# Designing a minibinder against a bacterial flavodoxin-like domain

The site on this bacterial flavodoxin-like domain-containing protein is an awkward mix of chemistry. Much of it is loop, rich in serine and glycine, which offers hydroxyls and exposed backbone but few side chains to grip. Tryptophans and tyrosines flank these loops, so a binder must accommodate polar groups and aromatic rings close together.

The target sequence: MKSLIVYFSHSGTTRRLAELIAKETGGDLLELVPEIAYPREYSTVVAQAKRELQSGYRPALKTAFPDLSAYDMVFVGTPNWWSSPAPPVLTFLEQVGQSGVQIAPFCTHGGGGSGHIRRDMEKASHGAVLLPELSVYGDSGRTADVQKWLKKINFAKT

The starting design, a helical minibinder of 64 residues: NKDKKRREYYKKRLLKRLIRILKRRGVEVTEEVLKSLEEFADEVVMFEAGAGVFKLIEKEEKKQ

Modelled complex:
């Protein structure tokens, strides 16, 4: 099975989980990079993210989108931001061609779990099949957690 | 519900860590300080900041 791992990461935590998934799947990694970087200062990014999510703002991305038809499964990763995906992930899902592709969501969280991330990703998607998500507290994700999830979603190594 | 139980679990663990850090550095944990820590812990639970959270916490520690 050929897979792509698409993710946004602000703090690096989601990136490390994406890298673990890539190690376990052999999939290609793609980081979503906003044209305008989020602030580094914690209180500022927390407030900005809340405003963006409430207003429906979709930041432009530097990242070029690959042809998703080349992949059997696409993993989409996000930090949990106010129970939602980070806005760059929503930009990607709304713009990328995705007819019939399977999307496996994953998230990292500070205690909020996955919130309504899967639901929000499904709402942003147009024709994708959303699979059960993986939700990881901070950097606590283990190889075994990923392997169990991959079995649950019927991922098959080629 | 499961989400509320999860949030409270992680909030309490974070608060214990923050209080321990402040006490070890000689900062008095007054009721006002505790309230601020609780508000911050609520934000961290709702907004994934990862390793950056602890760097920010360390930068905001008072020097007295």
């Amino acid at each position: 099975m050929k897979s792509l791992i698409v993710y946004f990461s602000h703090s690096g935590t989601t990136r490390r989980l994406a890298e673990l998934i890539a190690k376990e799947t052999g999939g290609d990694l793609l980081e979503l990079v906003p044209e305008i970087a989020y602030p580094r200062e914690y209180s500022t990014v927390v407030a900005q993210a809340k405003r963006e999510l409430q207003s429906g703002y979709r930041p432009a991305l530097k990242t070029a989108f690959p042809d998703l038809s080349a992949y059997d499964m696409v993993f989409v990763g996000t930090p949990n931001w106010w129970s939602s995906p980070a806005p760059p992930v929503l930009t990607f899902l709304e713009q990328v061609g995705q007819s019939g592709v399977q999307i496996a969501p994953f998230c990292t969280h500070g205690g909020g779990g996955s919130g309504h991330i899967r639901r929000d990703m499904e709402k942003a998607s147009h024709g994708a099949v959303l699979l059960p998500e993986l939700s990881v507290y901070g950097d606590s994700g283990r190889t075994a957690d990923v392997q169990k999830w991959l079995k649950k979603i019927n991922f098959a190594k080629t | 519900n499961k989400d509320k139980k999860r949030r409270e679990y992680y909030k309490k663990r974070l608060l214990k860590r923050l209080i321990r850090i402040l006490k070890r550095r000689g900062v008095e944990v007054t009721e006002e300080v505790l309230k601020s820590l609780e508000e911050f812990a609520d934000e961290v639970v709702m907004f994934e900041a990862g390793a950056g959270v602890f760097k920010l916490i360390e930068k905001e520690e008072k020097k007295q």

Every structure here, and every gain, loss or unchanged result, is a computational estimate rather than a measurement. Each round alters the current lead, the best design so far, and is judged against it.

## Round 1: F47D/E48D

Binder F47, in the loop before helix 3, lies against the target's V45, V46, A49, W81 and W82. Binder E48 contacts target T13, P79 and H109 and hydrogen-bonds with N80, W81 and T108. Once F47D/E48D is introduced, the design is predicted to bind far more weakly, and the starting design remains the lead.

The variant cannot be placed reliably on the target, so its contacts are unknown. Putting a charge into a hydrophobic patch and shortening the neighboring acid could both be costly.

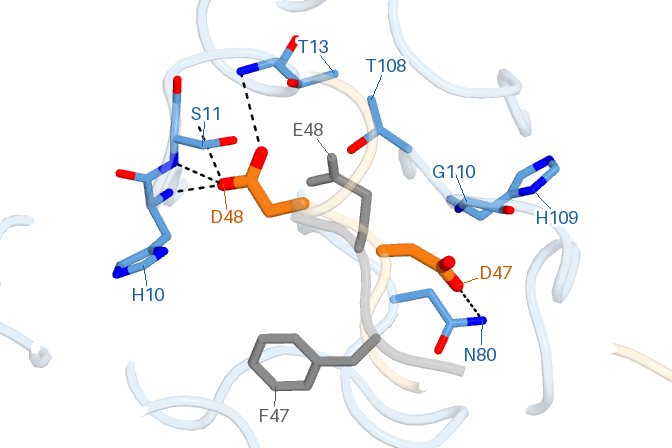
F47D/E48D near target S11, T13, N80, T108 and H109, with old side chains in gray, new ones in orange and target residues in blue. In every panel, a dashed line is a polar contact in that particular model; the text goes by what most predictions agree on, which may be fewer bonds.

## Round 2: R17L

Binder R17, in helix 1, has no consistent contact with the target. The binder is altered by R17L, and its predicted grip tightens. The change is carried forward.

The leucine makes no consistent contact either, so the interface does not explain the gain. It may stabilize the binder's own fold.

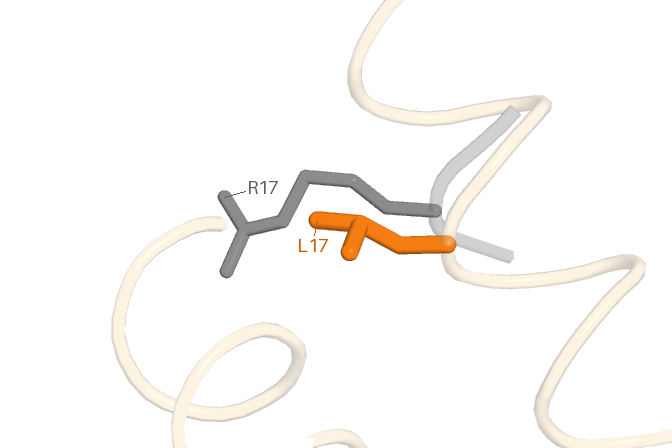
R17L, with the old binder laid onto the new pose and no target residue close enough to draw.

## Round 3: G52K

Binder G52, in helix 3, makes no lasting contact with the target. Relative to the current lead, G52K gives a better predicted binder, and it is kept.

The lysine hydrogen-bonds to the backbone of target S11, and binder E48 gains a hydrogen bond to target T14. These additions, perhaps helped by removing a flexible glycine from a helix, seem to outweigh the nearby positive charge of target R16.

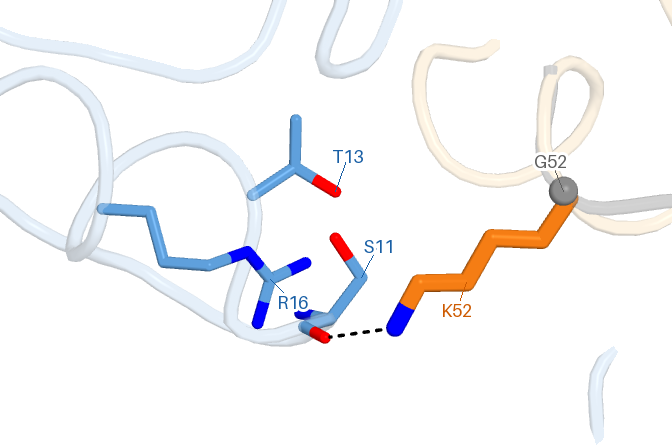
G52K beside target S11, T13 and R16.

## Round 4: V53T

Binder V53, in helix 3, rests against target Y42. Once V53T is introduced, computed binding becomes much weaker, and the valine stays.

Threonine no longer holds a steady contact with the target, and binder E48 loses its hydrogen bond to target T14. Since threonine is nearly valine's shape, the likely problem is a hydroxyl where the tyrosine ring favors a nonpolar neighbor.

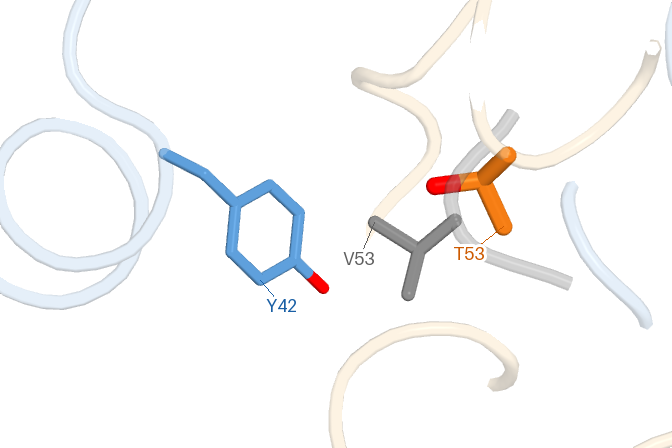
V53T beside target Y42.

## Round 5: E48D

In the current lead, binder E48 hydrogen-bonds to target S11, T14 and T108, touches T13, P79 and H109, and pairs backbone to backbone with N80. Shortening it with E48D loosens the predicted grip, so the lead is unchanged.

Aspartate retains the target's P79, N80, T108 and H109 and adds a hydrogen bond to W81, but loses S11, T13 and T14. Binder E43 also gains a backbone hydrogen bond to target Y42. The charge is the same, so reach is the probable shortfall.

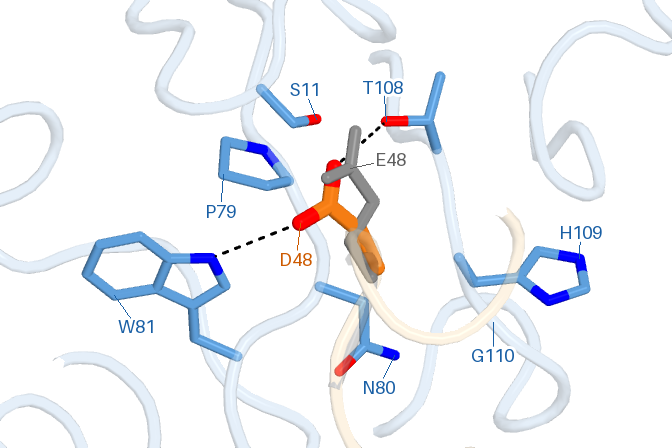
E48D among target S11, P79, N80, W81, T108 and H109.

## Round 6: R6M/F54M

Binder R6, in helix 1, lies along target G111 and G113, while binder F54, in helix 3, only grazes target Y137. Relative to the current lead, R6M/F54M is predicted to bind better, and both changes are carried forward.

Binder M6 contacts target H109 and G111, and M54 still just brushes Y137. Binder V45 gives up a backbone hydrogen bond with target G111. An uncharged, flexible chain may suit the glycine loop better than arginine does, but neither methionine is tested alone, so the credit belongs to the pair.

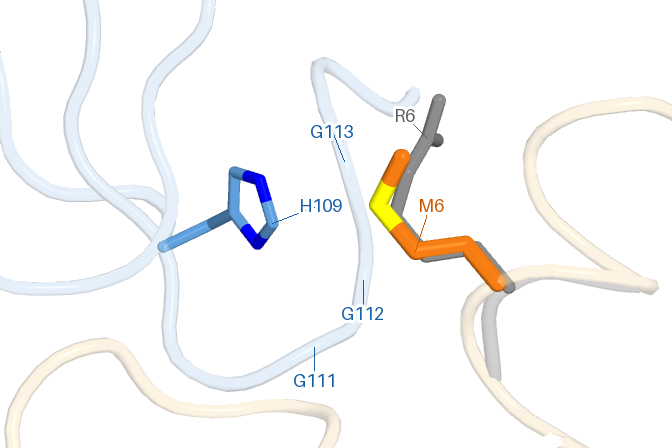
R6M beside target H109, G111, G112 and G113.

## Round 7: E48K

Binder E48 sits among the hydroxyls of target S11, T14 and T108, and also bonds to the backbone of T14. Once E48K reverses its charge, the design is expected to be a far weaker binder, and the change is dropped.

Lysine occupies the same pocket and hydrogen-bonds to target S11 and T13, but no longer to T14 or T108. Binder K52 also loses its hold on target S11. The pocket's hydroxyls and backbone amides appear arranged to donate hydrogen bonds to an anion, a role lysine cannot fill.

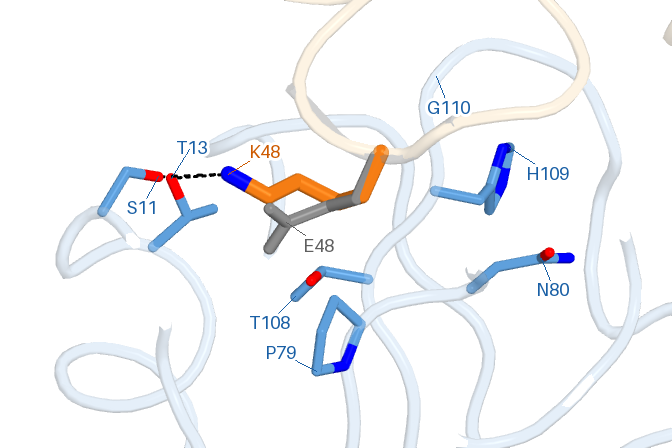
E48K among target S11, T13, P79, N80, T108 and H109.

## Round 8: V45F/A51Y

Binder V45, in helix 2, touches target G111 and shares a backbone hydrogen bond with G112. Binder A51, in helix 3, touches target Y137. With V45F/A51Y, the modelled grip loosens sharply, and neither change is kept.

Binder F45 preserves the valine's contacts, Y51 extends to target G138 and D139, and binder D3 gains contact with target G113. However, binder E48 loses its bond to the backbone of target T14. Either ring, or both, may be too bulky to let the binder seat fully.

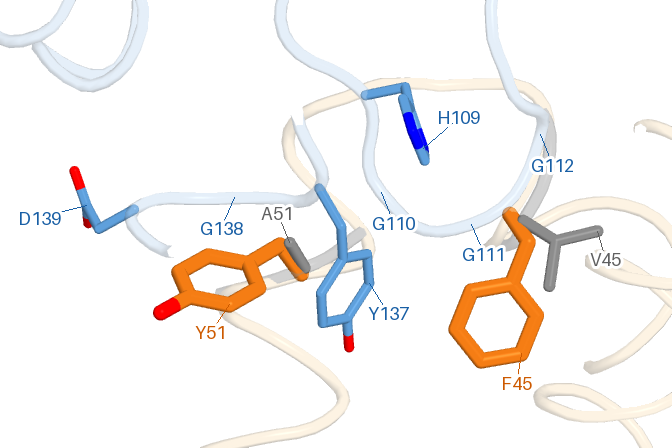
V45F/A51Y beside target G111, G112, Y137, G138 and D139.

## Round 9: Y10T

Binder Y10, in helix 1, spans target G111 and Y137. Relative to the current lead, Y10T makes a poorer predicted binder, so tyrosine remains.

Threonine only skims target G110 and G111 and no longer reaches Y137. A broad ring can lie flat on glycine backbone while meeting another aromatic, which a short branched side chain probably cannot do.

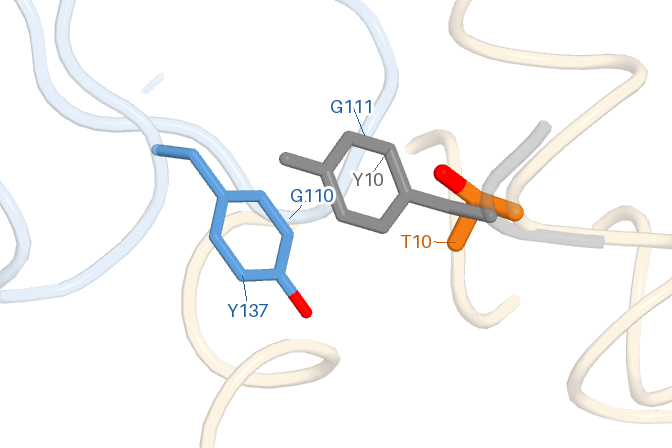
Y10T near target G110, G111 and Y137.

## Round 10: D3S

Binder D3, near the start of helix 1, hydrogen-bonds to the backbone of target G115. Once D3S is introduced, predicted binding is neither tighter nor weaker, and the lead stands.

Serine bonds to the backbone of target G112 as well as G115, while binder M6 loses contact with target G111 and binder K52 fits less closely against target S11. These shifts may cancel, and the negative charge seems dispensable here.

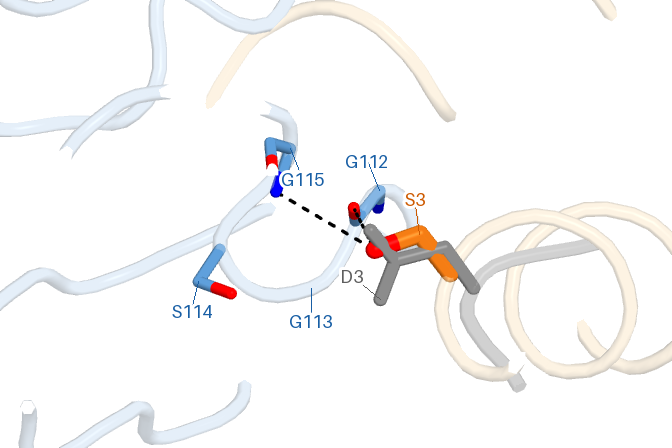
D3S beside target G112, G113, S114 and G115.

## Round 11: D3L

The binder is altered by D3L, replacing the same aspartate that bonds to target G115. Its computed grip stays about as it was, and D3 is retained.

Leucine trades the hydrogen bond for nonpolar contact with target G113 and G115. Binder V45 regains its backbone bond with target G111, while binder M6 loses target H109. With acidic, polar and hydrophobic residues faring alike, position 3 looks like a tolerant edge of the interface.

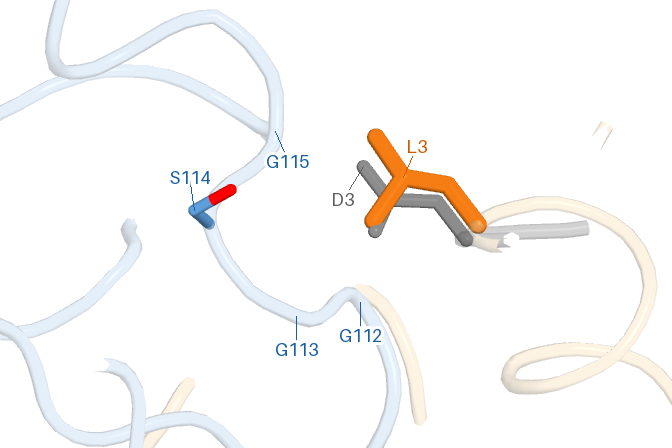
D3L beside target G112, G113, S114 and G115.

## Round 12: E48G

E48G removes the binder side chain that reaches target S11, T13, T14, P79, T108 and H109. Relative to the current lead, the result is predicted to be a poorer binder and is set aside.

Of this residue's contacts, only the backbone pairing with target N80 survives. The penalty is smaller than with lysine, suggesting that an empty pocket costs less than a positive charge inside it.

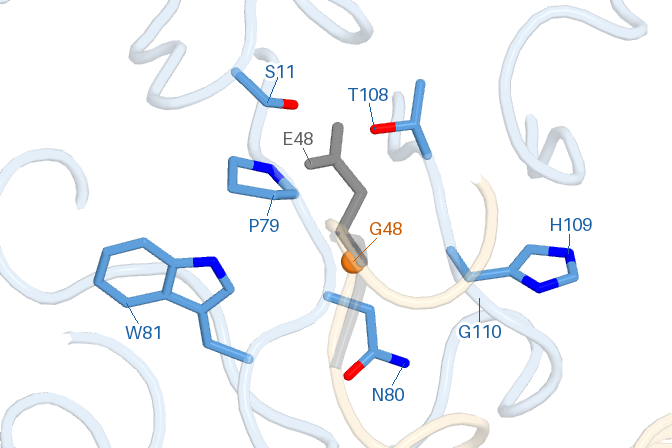
E48G among target S11, P79, N80, W81, T108 and H109.

## Round 13: A49W

Binder A49, in helix 3, sits against target Y42. Once A49W is introduced, the expected binding weakens, and alanine is kept.

Tryptophan touches target H10 as well as Y42. Next door, binder E48 gains contact with target W81 but loses T13 and its hydrogen bonds to T14. The large ring plausibly nudges the glutamate out of position, costing more than the added surface returns.

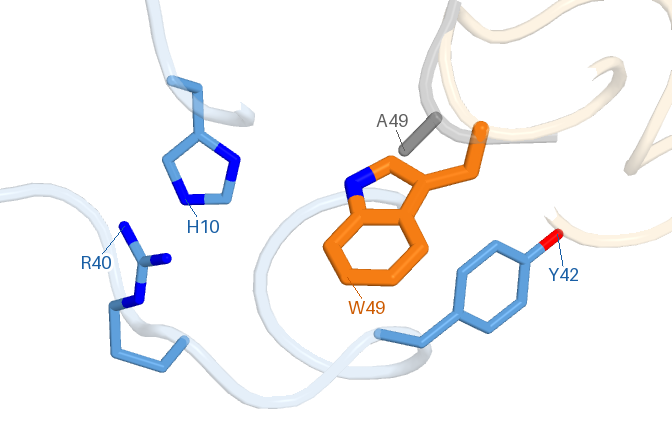
A49W near target H10, R40 and Y42.

## Round 14: M46L/V53R

Binder M46, ending helix 2, lies against target W82 and pairs with its backbone, while binder V53 meets target Y42. The binder is altered by M46L/V53R, and its predicted grip is greatly loosened. Neither change goes forward.

Both new residues keep the same partners, but binder E48 loses its bond to the target's T14 backbone and binder K52 draws away from target S11. Round 4 makes the polar arginine a suspect, although the leucine cannot be cleared.

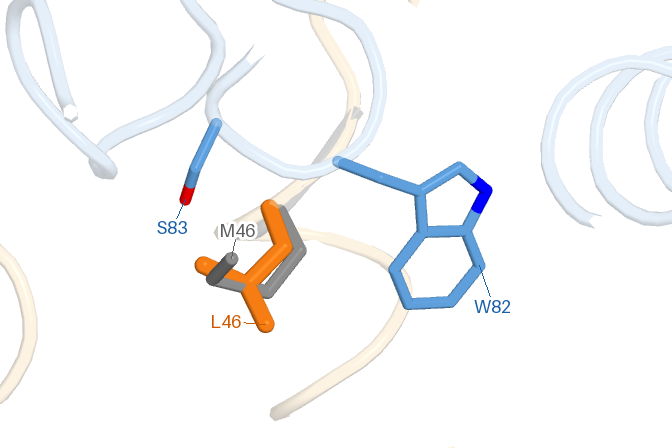
M46L beside target W82 and S83.

## Round 15: G50S

Binder G50, in helix 3, makes only glancing contact with target Y42. Relative to the current lead, G50S gives a far poorer predicted binder, and glycine stays.

Serine's contact is equally faint, but the interface shifts around it. Binder F40 meets target Y42 and binder E48 bonds to target T13, while binder D3, M6 and E43 lose target G115, H109 and W82, respectively. Local contacts do not explain so large a drop; there may be no room for a side chain.

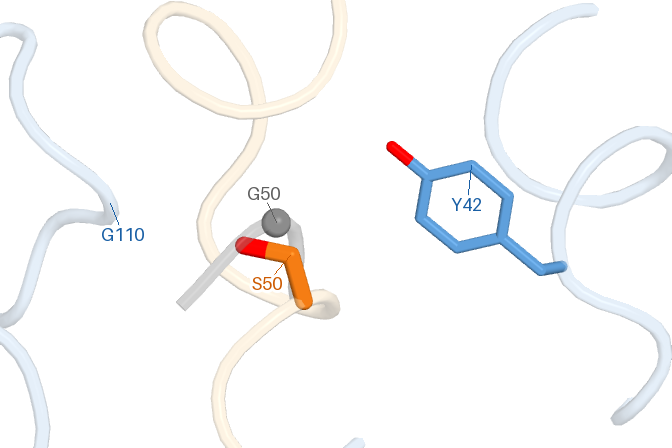
G50S near target Y42 and G110.

## Round 16: Y10F/F47L

Binder Y10 contacts target G111 and Y137, and binder F47 fills the patch formed by target V45, V46, A49, W81 and W82. Once Y10F/F47L is introduced, modelled binding is far weaker, and the lead is unchanged.

Binder F10 keeps the tyrosine's partners, while L47 no longer reaches target A49. Binder E43 loses target W82, though it and binder V44 gain backbone hydrogen bonds to target Y42. An underfilled hydrophobic patch is a plausible cause, but the missing tyrosine hydroxyl may also matter.

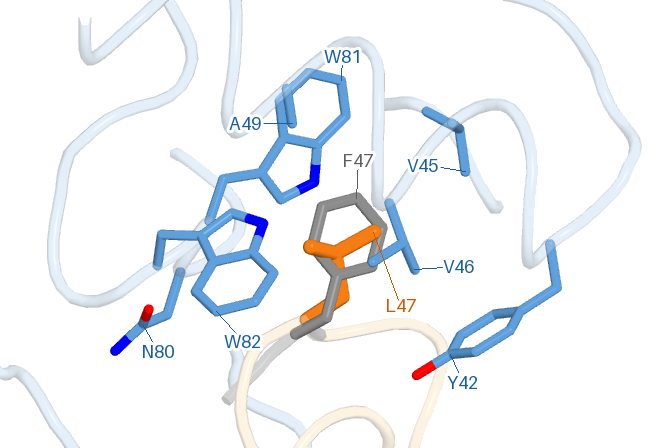
F47L among target Y42, V45, V46, A49, W81 and W82.

## The final design and what the target wants

The best design is the lead from round 6, carrying R6M/R17L/G52K/F54M. It is predicted to bind far better than the start, with a confidently modelled interface.

Its sequence: NKDKKMREYYKKRLLKLLIRILKRRGVEVTEEVLKSLEEFADEVVMFEAGAKVMKLIEKEEKKQ

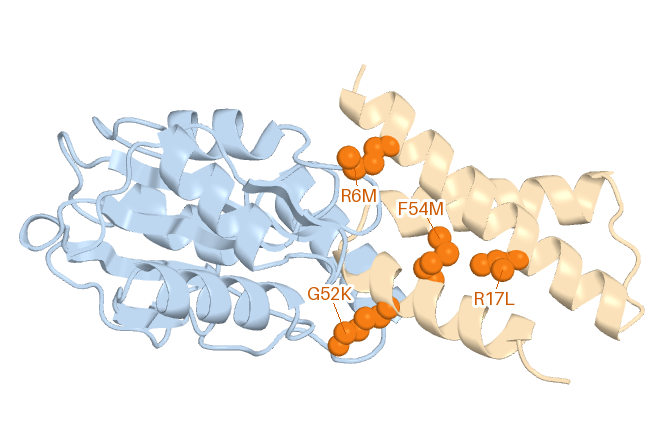
The whole final complex, with the target in pale blue, the binder in pale orange and side chains that differ from the start as orange spheres.

The predictions favor an interface centered on a glutamate at binder position 48, with the length and charge to engage target S11, T14 and T108. Beside it they favor lysine at 52, bonding to the target's S11 backbone. Binder V45, M46 and E48 also pair with the backbone of target G112, W82 and N80, respectively.

Around this polar center, the preferred binder residues are a small nonpolar valine at 53 against target Y42 and a tyrosine at 10 across target G111 and Y137. Phenylalanine at 47 appears suited to the patch around target W81 and W82, though it is only changed alongside other residues. Methionines at 6 and 54 are favored as a pair, leucine at 17 helps from outside the interface, and position 3 accepts varied chemistry.

The predictions argue against shortening, removing or reversing the charged side chain at binder position 48, and against polarity at 53. They also disfavor tryptophan at 49, even a serine in place of glycine 50, and rings at 45 and 51 together. Extra contact area is not expected to help when it disturbs the glutamate's fit.